The target is an acylphosphatase from a Bacteroidota bacterium.

Target sequence: MSNNIEKKHVKIIVSGKVQGVGFRYQTYQEAIKLGIFGYVKNQLDRTVLIEVEGDAYKVDIFIEWCKHGTSFSRVDNIKIVDLPIENLDKFVIR

Starting nanobody, numbered sequentially along the chain: QVQLQESGGGLVQAGGSLRLSCAASGSVSSLDFMGWYRQAPGKQREFVAISNSRFIEIAGSVKGRFTISRDNAKNTVYLQMNSLEPEDTAVYYCNVYTRGRKYWGQGTQVTVSA

The predicted pose of the binder on its target:
Amino acid sequence: MSNNIEKKHVKIIVSGKVQGVGFRYQTYQEAIKLGIFGYVKNQLDRTVLIEVEGDAYKVDIFIEWCKHGTSFSRVDNIKIVDLPIENLDKFVIR
Amino acid sequence: QVQLQESGGGLVQAGGSLRLSCAASGSVSSLDFMGWYRQAPGKQREFVAISNSRFIEIAGSVKGRFTISRDNAKNTVYLQMNSLEPEDTAVYYCNVYTRGRKYWGQGTQVTVSA
Repeated sequence: MSNNIEKKHVKIIVSGKVQGVGFRYQTYQEAIKLGIFGYVKNQLDRTVLIEVEGDAYKVDIFIEWCKHGTSFSRVDNIKIVDLPIENLDKFVIR
Repeated sequence: QVQLQESGGGLVQAGGSLRLSCAASGSVSSLDFMGWYRQAPGKQREFVAISNSRFIEIAGSVKGRFTISRDNAKNTVYLQMNSLEPEDTAVYYCNVYTRGRKYWGQGTQVTVSA
């Protein structure tokens, strides 16, 4: 039991005041802090797209972080889509 | 460990320009982030701009007036501030993010008079 760590891989679409306020940079910092992998990017529809993969509990912590936003951002909604595990090994800003 | 030396702040009339510089000592690679935040009296610290070799973001409130650039040979980031307005008055802080750690400068005052 102690040697099995469940993995989780999700796509998160974040709506609100989330572009032009440093949100991608703060997302990068949070992902590095938690040790989870994927990317973050601005979308043409003014949403932010995040893909993360890692230990399930770390990904769950990250999802909670996304819901709260940051000092100059406002997160109005998130949509989460489960993805198959791909064994990602870095987190980047696009 | 990274130490940051900011310069270039001062008093300027509205419509004027300033160029801020921040030199980092220690190991900072081109893939690490360097950039700027600002804090006006009584307000929270606000994102201004961030860059590395692959990525630049400038805050929407200053886009078109401010640009960020970087000299990797000197480990120095610059903020060119044009068409300054009184609401740009703040302490500007250099920020470096490397190897999972954030580093901050002491800040440099920018004051824009009407």

Every structure and outcome here comes from computation, and none from experiment.

Do the binder edits E57V and Y97I together favour binding or disfavour it?

Prediction: They strongly disfavour it, and the starting design remains the reference. In the binder's CDR2, E57 forms a salt bridge with the target's R24 and a hydrogen bond to its G20 backbone. In CDR3, Y97 lies against the target's Y25, Y28 and Q29. The candidate cannot be placed reliably on the target. Losing either the charge or the broad ring could be responsible.

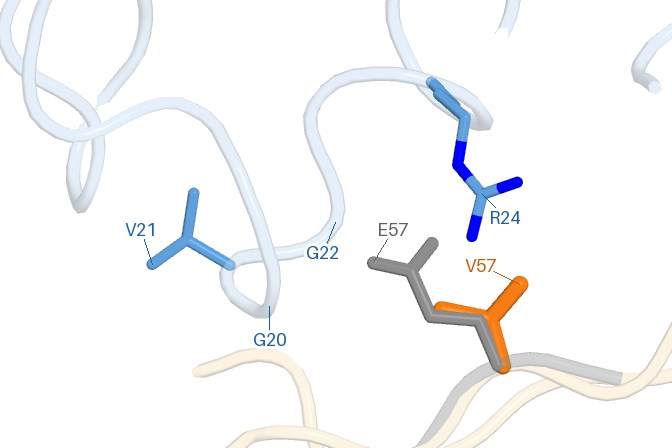
E57V laid onto the reference pose near the target's G20, V21, G22 and R24, with the old side chain gray, the new one orange and target residues blue. Throughout, dashed lines are the polar contacts of just the one model drawn; some don't hold up in repeat predictions, and the text doesn't count them.

Does the pair I50L and N95I weaken or strengthen binding?

Prediction: It weakens binding greatly, so the reference stands. Both binder residues meet the target's Y25, I50 by packing from CDR2 and N95 through a hydrogen bond from CDR3. Leucine branches differently from isoleucine, and an isoleucine side chain at 95 cannot hydrogen bond. No dependable pose emerges, and the two effects cannot be separated.

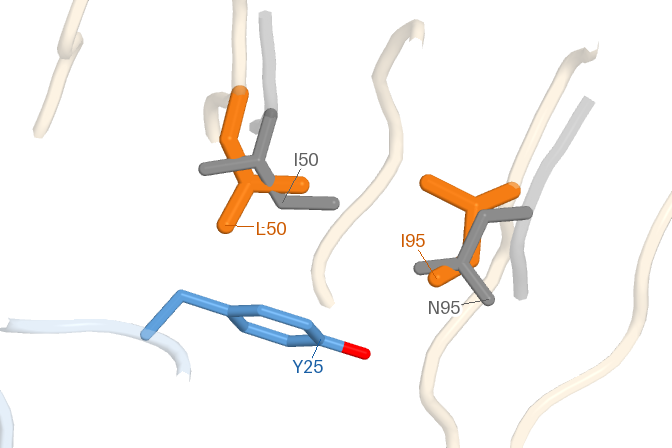
I50L and N95I beside the target's Y25.

Do R54E and E57D leave binding unchanged?

Prediction: No, binding goes up, and this candidate becomes the reference. Binder position 54, in CDR2, makes no lasting contact before or after. The shorter D57 keeps the salt bridge with the target's R24 but gives up the hydrogen bond to G20, and the binder's Q44 leaves the target's F72. Lost contacts hardly explain a gain. A more negative CDR2 may suit the neighbourhood of R24, but neither edit can be credited alone.

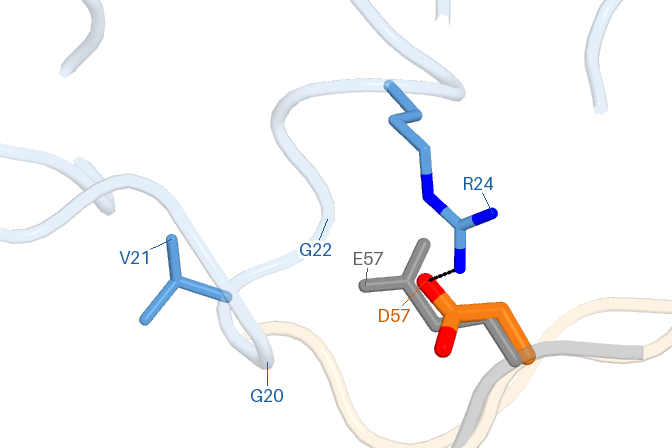
E57D with the target's G20, V21, G22 and R24.

How would binding shift if the binder took on I50S and N95V?

Prediction: It would likely weaken sharply, and the reference is kept. Serine offers little of the nonpolar surface that I50 presents to the target's Y25, while valine cannot supply the hydrogen bond from N95. The complex has no well-defined arrangement, plausibly because Y25 again loses two partners at once.

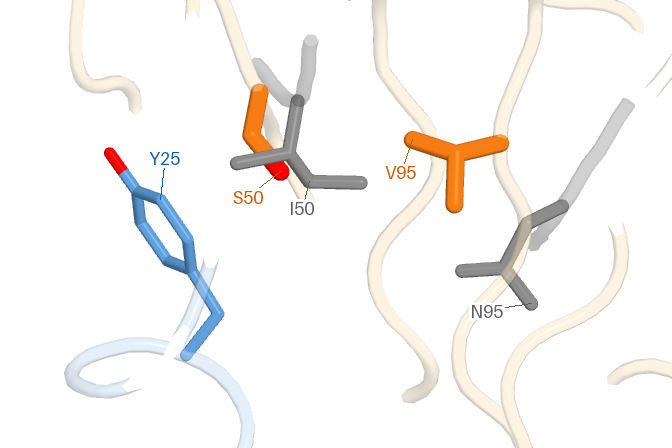
I50S and N95V next to the target's Y25.

What do Y97F and G100A do together: favour binding or disfavour it?

Prediction: They disfavour it heavily, and neither is carried forward. Phenylalanine retains the ring that Y97 sets against the target's Y25, Y28 and Q29, dropping only the hydroxyl. The binder's G100, in CDR3, has no regular target partner, and alanine adds just a methyl group. Both edits look mild, yet no reliable pose is found, and this candidate alone cannot tell us why.

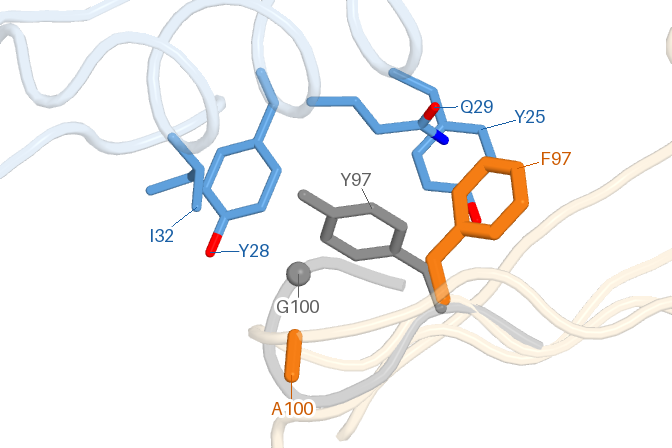
Y97F and G100A laid onto the reference pose, with the target's Y25, Y28, Q29 and I32.

Does L31S favour binding or disfavour it?

Prediction: It disfavours it, so the binder keeps L31. Neither leucine nor serine at this CDR1 position stays in touch with the target, which leaves the contacts unable to explain the decline. Perhaps leucine helps support the loop that carries the binder's F33.

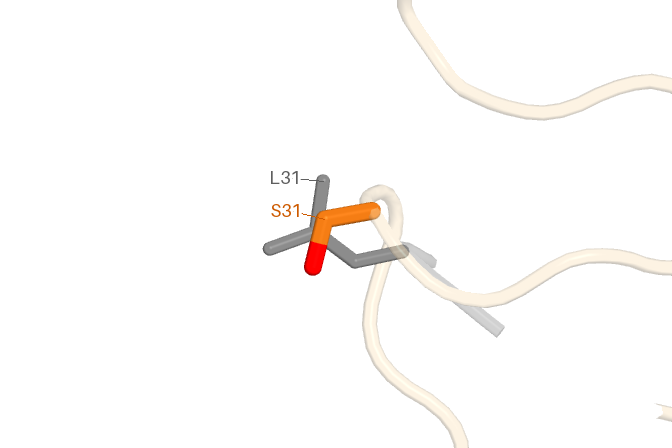
L31S, with no target residue near enough to draw.

Does G100A by itself weaken or strengthen binding?

Prediction: It weakens binding severely, and G100 stays. Although the glycine has no consistent contact to lose, the alanine candidate finds no convincing pose. Glycine can adopt backbone angles that other residues resist, and the CDR3 turn may need that freedom. This edit alone is enough to account for the earlier result with Y97F and G100A.

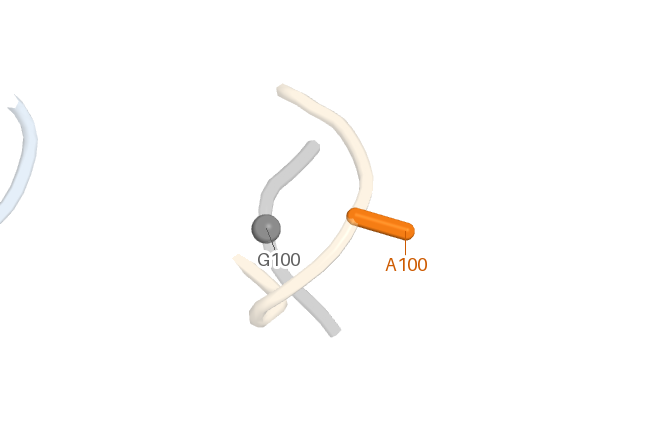
G100A laid onto the reference pose, with no target residue in drawing range.

Do S53D and Y97F leave binding unchanged?

Prediction: No, binding goes up, and both edits enter the reference. Binder position 53, in CDR2, makes no steady contact as serine or aspartate. F97 keeps the tyrosine's contacts with the target's Y25, Y28 and Q29 and adds I32, while the binder's framework Y37 picks up packing against Y25. A ring without a hydroxyl plausibly suits this largely nonpolar stretch of helix, though the extra negative charge at 53 may also contribute.

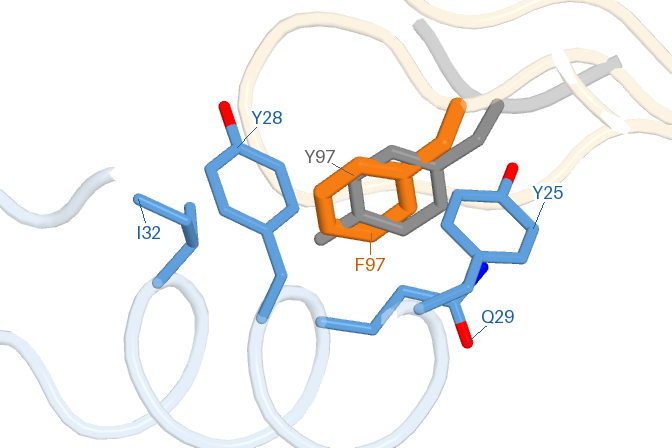
Y97F among the target's Y25, Y28, Q29 and I32.

How would binding shift with F33L and G100S?

Prediction: It would probably fall a long way, leaving the reference as it is. The binder's F33, in CDR1, rests against the target's Y25, Y28 and I93, and in the current reference G100 just grazes the target's I32 and K33. The candidate has no trustworthy pose. Leucine lacks the flat aromatic face and serine restricts the turn, so either could be the cause.

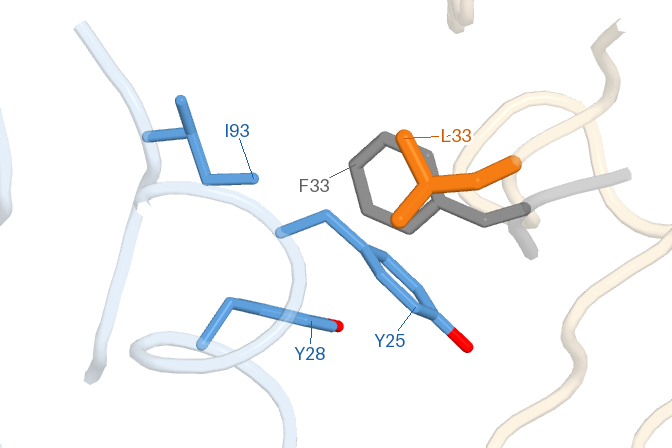
F33L near the target's Y25, Y28 and I93.

Is N95L favourable or unfavourable for binding?

Prediction: It is very unfavourable, and N95 is retained. Leucine is close to asparagine in size and shape, but its side chain cannot make the hydrogen bond to the target's Y25. With only this edit, the binder no longer docks convincingly. That suggests position 95 needs its polar amide, which also fits the results with isoleucine and valine.

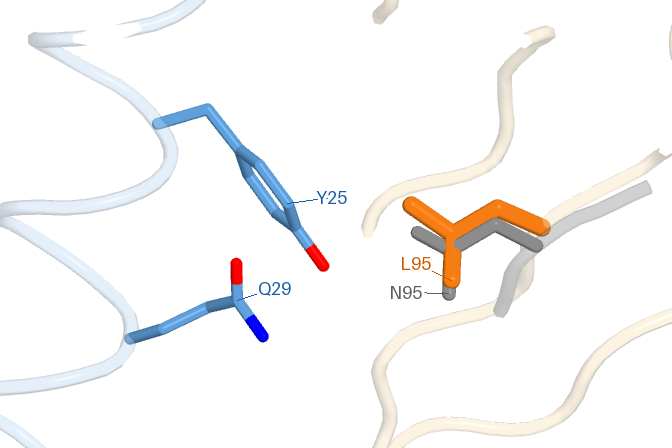
N95L alongside the target's Y25 and Q29.

Does F33V favour binding or disfavour it?

Prediction: It strongly disfavours it, so the reference holds. Phenylalanine spans the target's Y25, Y28 and I93, whereas valine reaches only Y25. Here the edit stands alone, and the likely lesson is that a nonpolar side chain at binder position 33 also needs the size and shape to cover this patch.

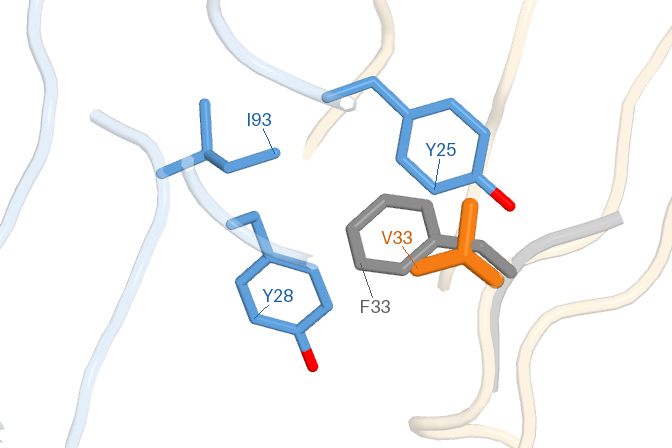
F33V facing the target's Y25, Y28 and I93.

Does combining F33I with G100P weaken or strengthen binding?

Prediction: It weakens binding by a wide margin, and both edits are dropped. I33 reaches the target's Y25 and Y28 but misses I93. P100 brushes only the target's I32, where glycine also brushed K33, and the binder's F55 loses its packing on the target's R24. Incomplete coverage at 33 and a rigid proline in the turn are both reasonable suspects.

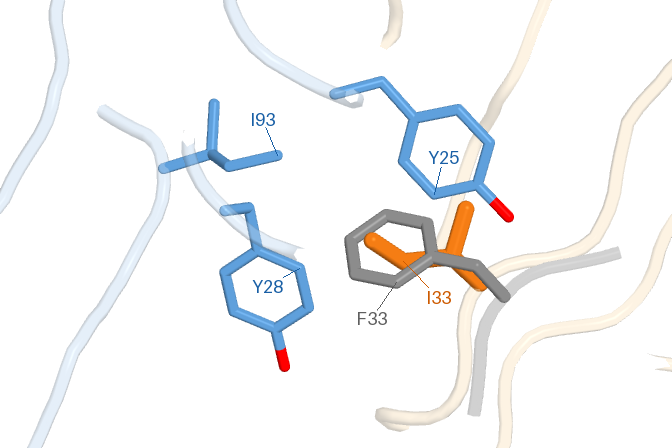
F33I with the target's Y25, Y28 and I93.

Does K102N leave binding unchanged?

Prediction: No, binding goes up, and the candidate takes over as the reference. In CDR3, the binder's K102 lies against the target's Q29, with its positive charge close to the target's K33. The neutral N102 hydrogen bonds to Q29 instead. The gain probably comes from removing the repulsion between lysines while still giving Q29 a polar partner.

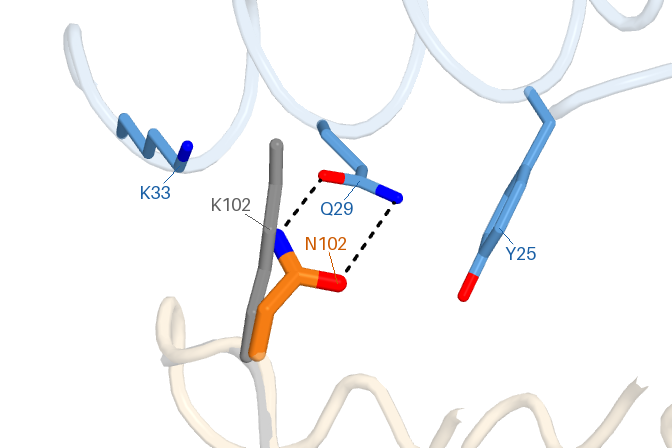
K102N near the target's Y25, Q29 and K33.

How would binding shift if the binder took on F97Q?

Prediction: It would likely become much weaker, so F97 remains. The ring covers the target's Y25, Y28, Q29 and I32, and with glutamine in its place no clear pose appears. A flexible polar side chain presumably cannot replace that broad packing surface.

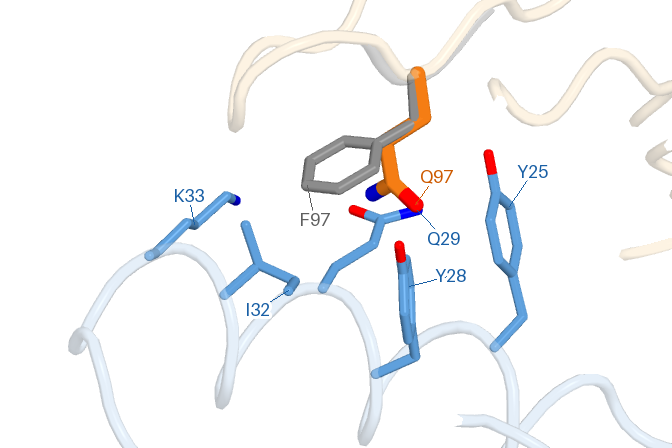
F97Q laid onto the reference pose, with the target's Y25, Y28, Q29, I32 and K33.

Taken together, are N95L and F97W favourable or unfavourable?

Prediction: They are highly unfavourable, and the reference is unchanged. L95 packs against the target's Y25 in place of the hydrogen bond, and W97 touches the same target residues as F97. Elsewhere, the binder's F47 gains contact with the target's G20, and N102 hydrogen bonds to Y25. However, the binder's Y37 leaves Y25, its E46 leaves the target's F72, and its G60 loses a backbone hydrogen bond with G20. The binder seems to sit differently. Since N95L is already damaging alone, tryptophan's own effect is unresolved.

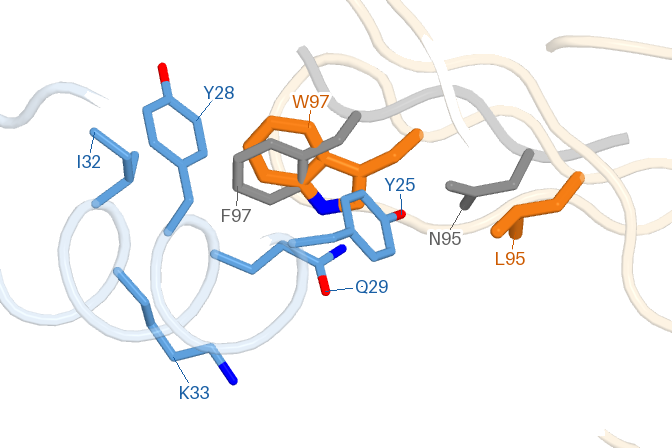
F97W and N95L with the target's Y25, Y28, Q29, I32 and K33.

Do F33W and G100A favour binding or disfavour it?

Prediction: They disfavour it greatly, and neither is kept. W33 preserves the packing on the target's Y25, Y28 and I93 and adds a hydrogen bond to Y28, while A100 settles against the target's K33. These contacts do not explain the drop. G100A hurt an earlier reference by itself and may be doing so again, so we cannot judge tryptophan separately.

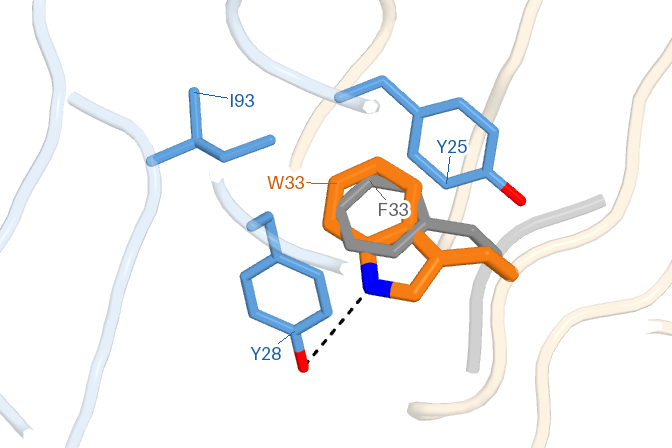
F33W against the target's Y25, Y28 and I93.

The best design overall is the reference carrying S53D, R54E, E57D, Y97F and K102N. It is predicted to bind far better than the starting nanobody, with a confidently modelled interface.

Final sequence: QVQLQESGGGLVQAGGSLRLSCAASGSVSSLDFMGWYRQAPGKQREFVAISNDEFIDIAGSVKGRFTISRDNAKNTVYLQMNSLEPEDTAVYYCNVFTRGRNYWGQGTQVTVSA

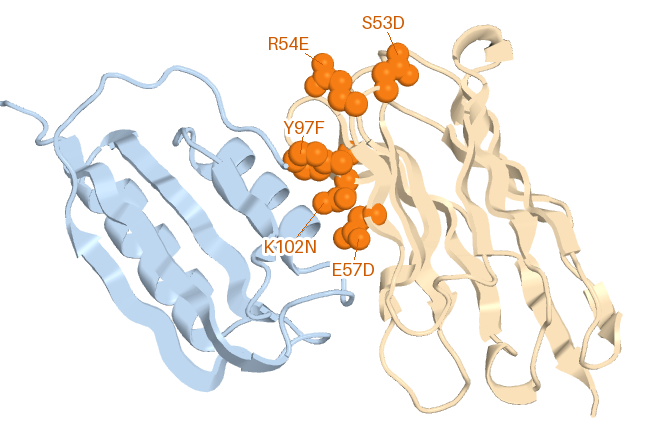
The final complex, with the target pale blue, the binder pale orange and side chains that differ from the start as orange spheres.

So what does this target want from a binder? The predictions favour a surface built around the target's Y25. Binder F33 and F97 supply aromatic rings that cover it and extend to Y28, with F33 also reaching I93 and F97 reaching Q29 and I32. Binder Y37 and I50 add packing on Y25, and N95 supplies a hydrogen bond.

Around that core, the predictions favour an acidic side chain at binder position 57 for the target's R24, and a neutral amide at 102 for its Q29. Acidic residues at binder positions 53 and 54 accompany gains but are never tested alone. The remaining contacts are never edited: binder F55 on the target's R24 and I93, F47 on V21 and G22, G60 with the G20 backbone, Q44 on S71 and E46 on F72.

The predictions argue against aliphatic replacements for the rings at 33 and 97, glutamine at 97, nonpolar side chains at 95, and a lysine near the target's K33. They also favour keeping the binder's L31 and G100, which make little or no contact with the target but may hold the binding loops in shape.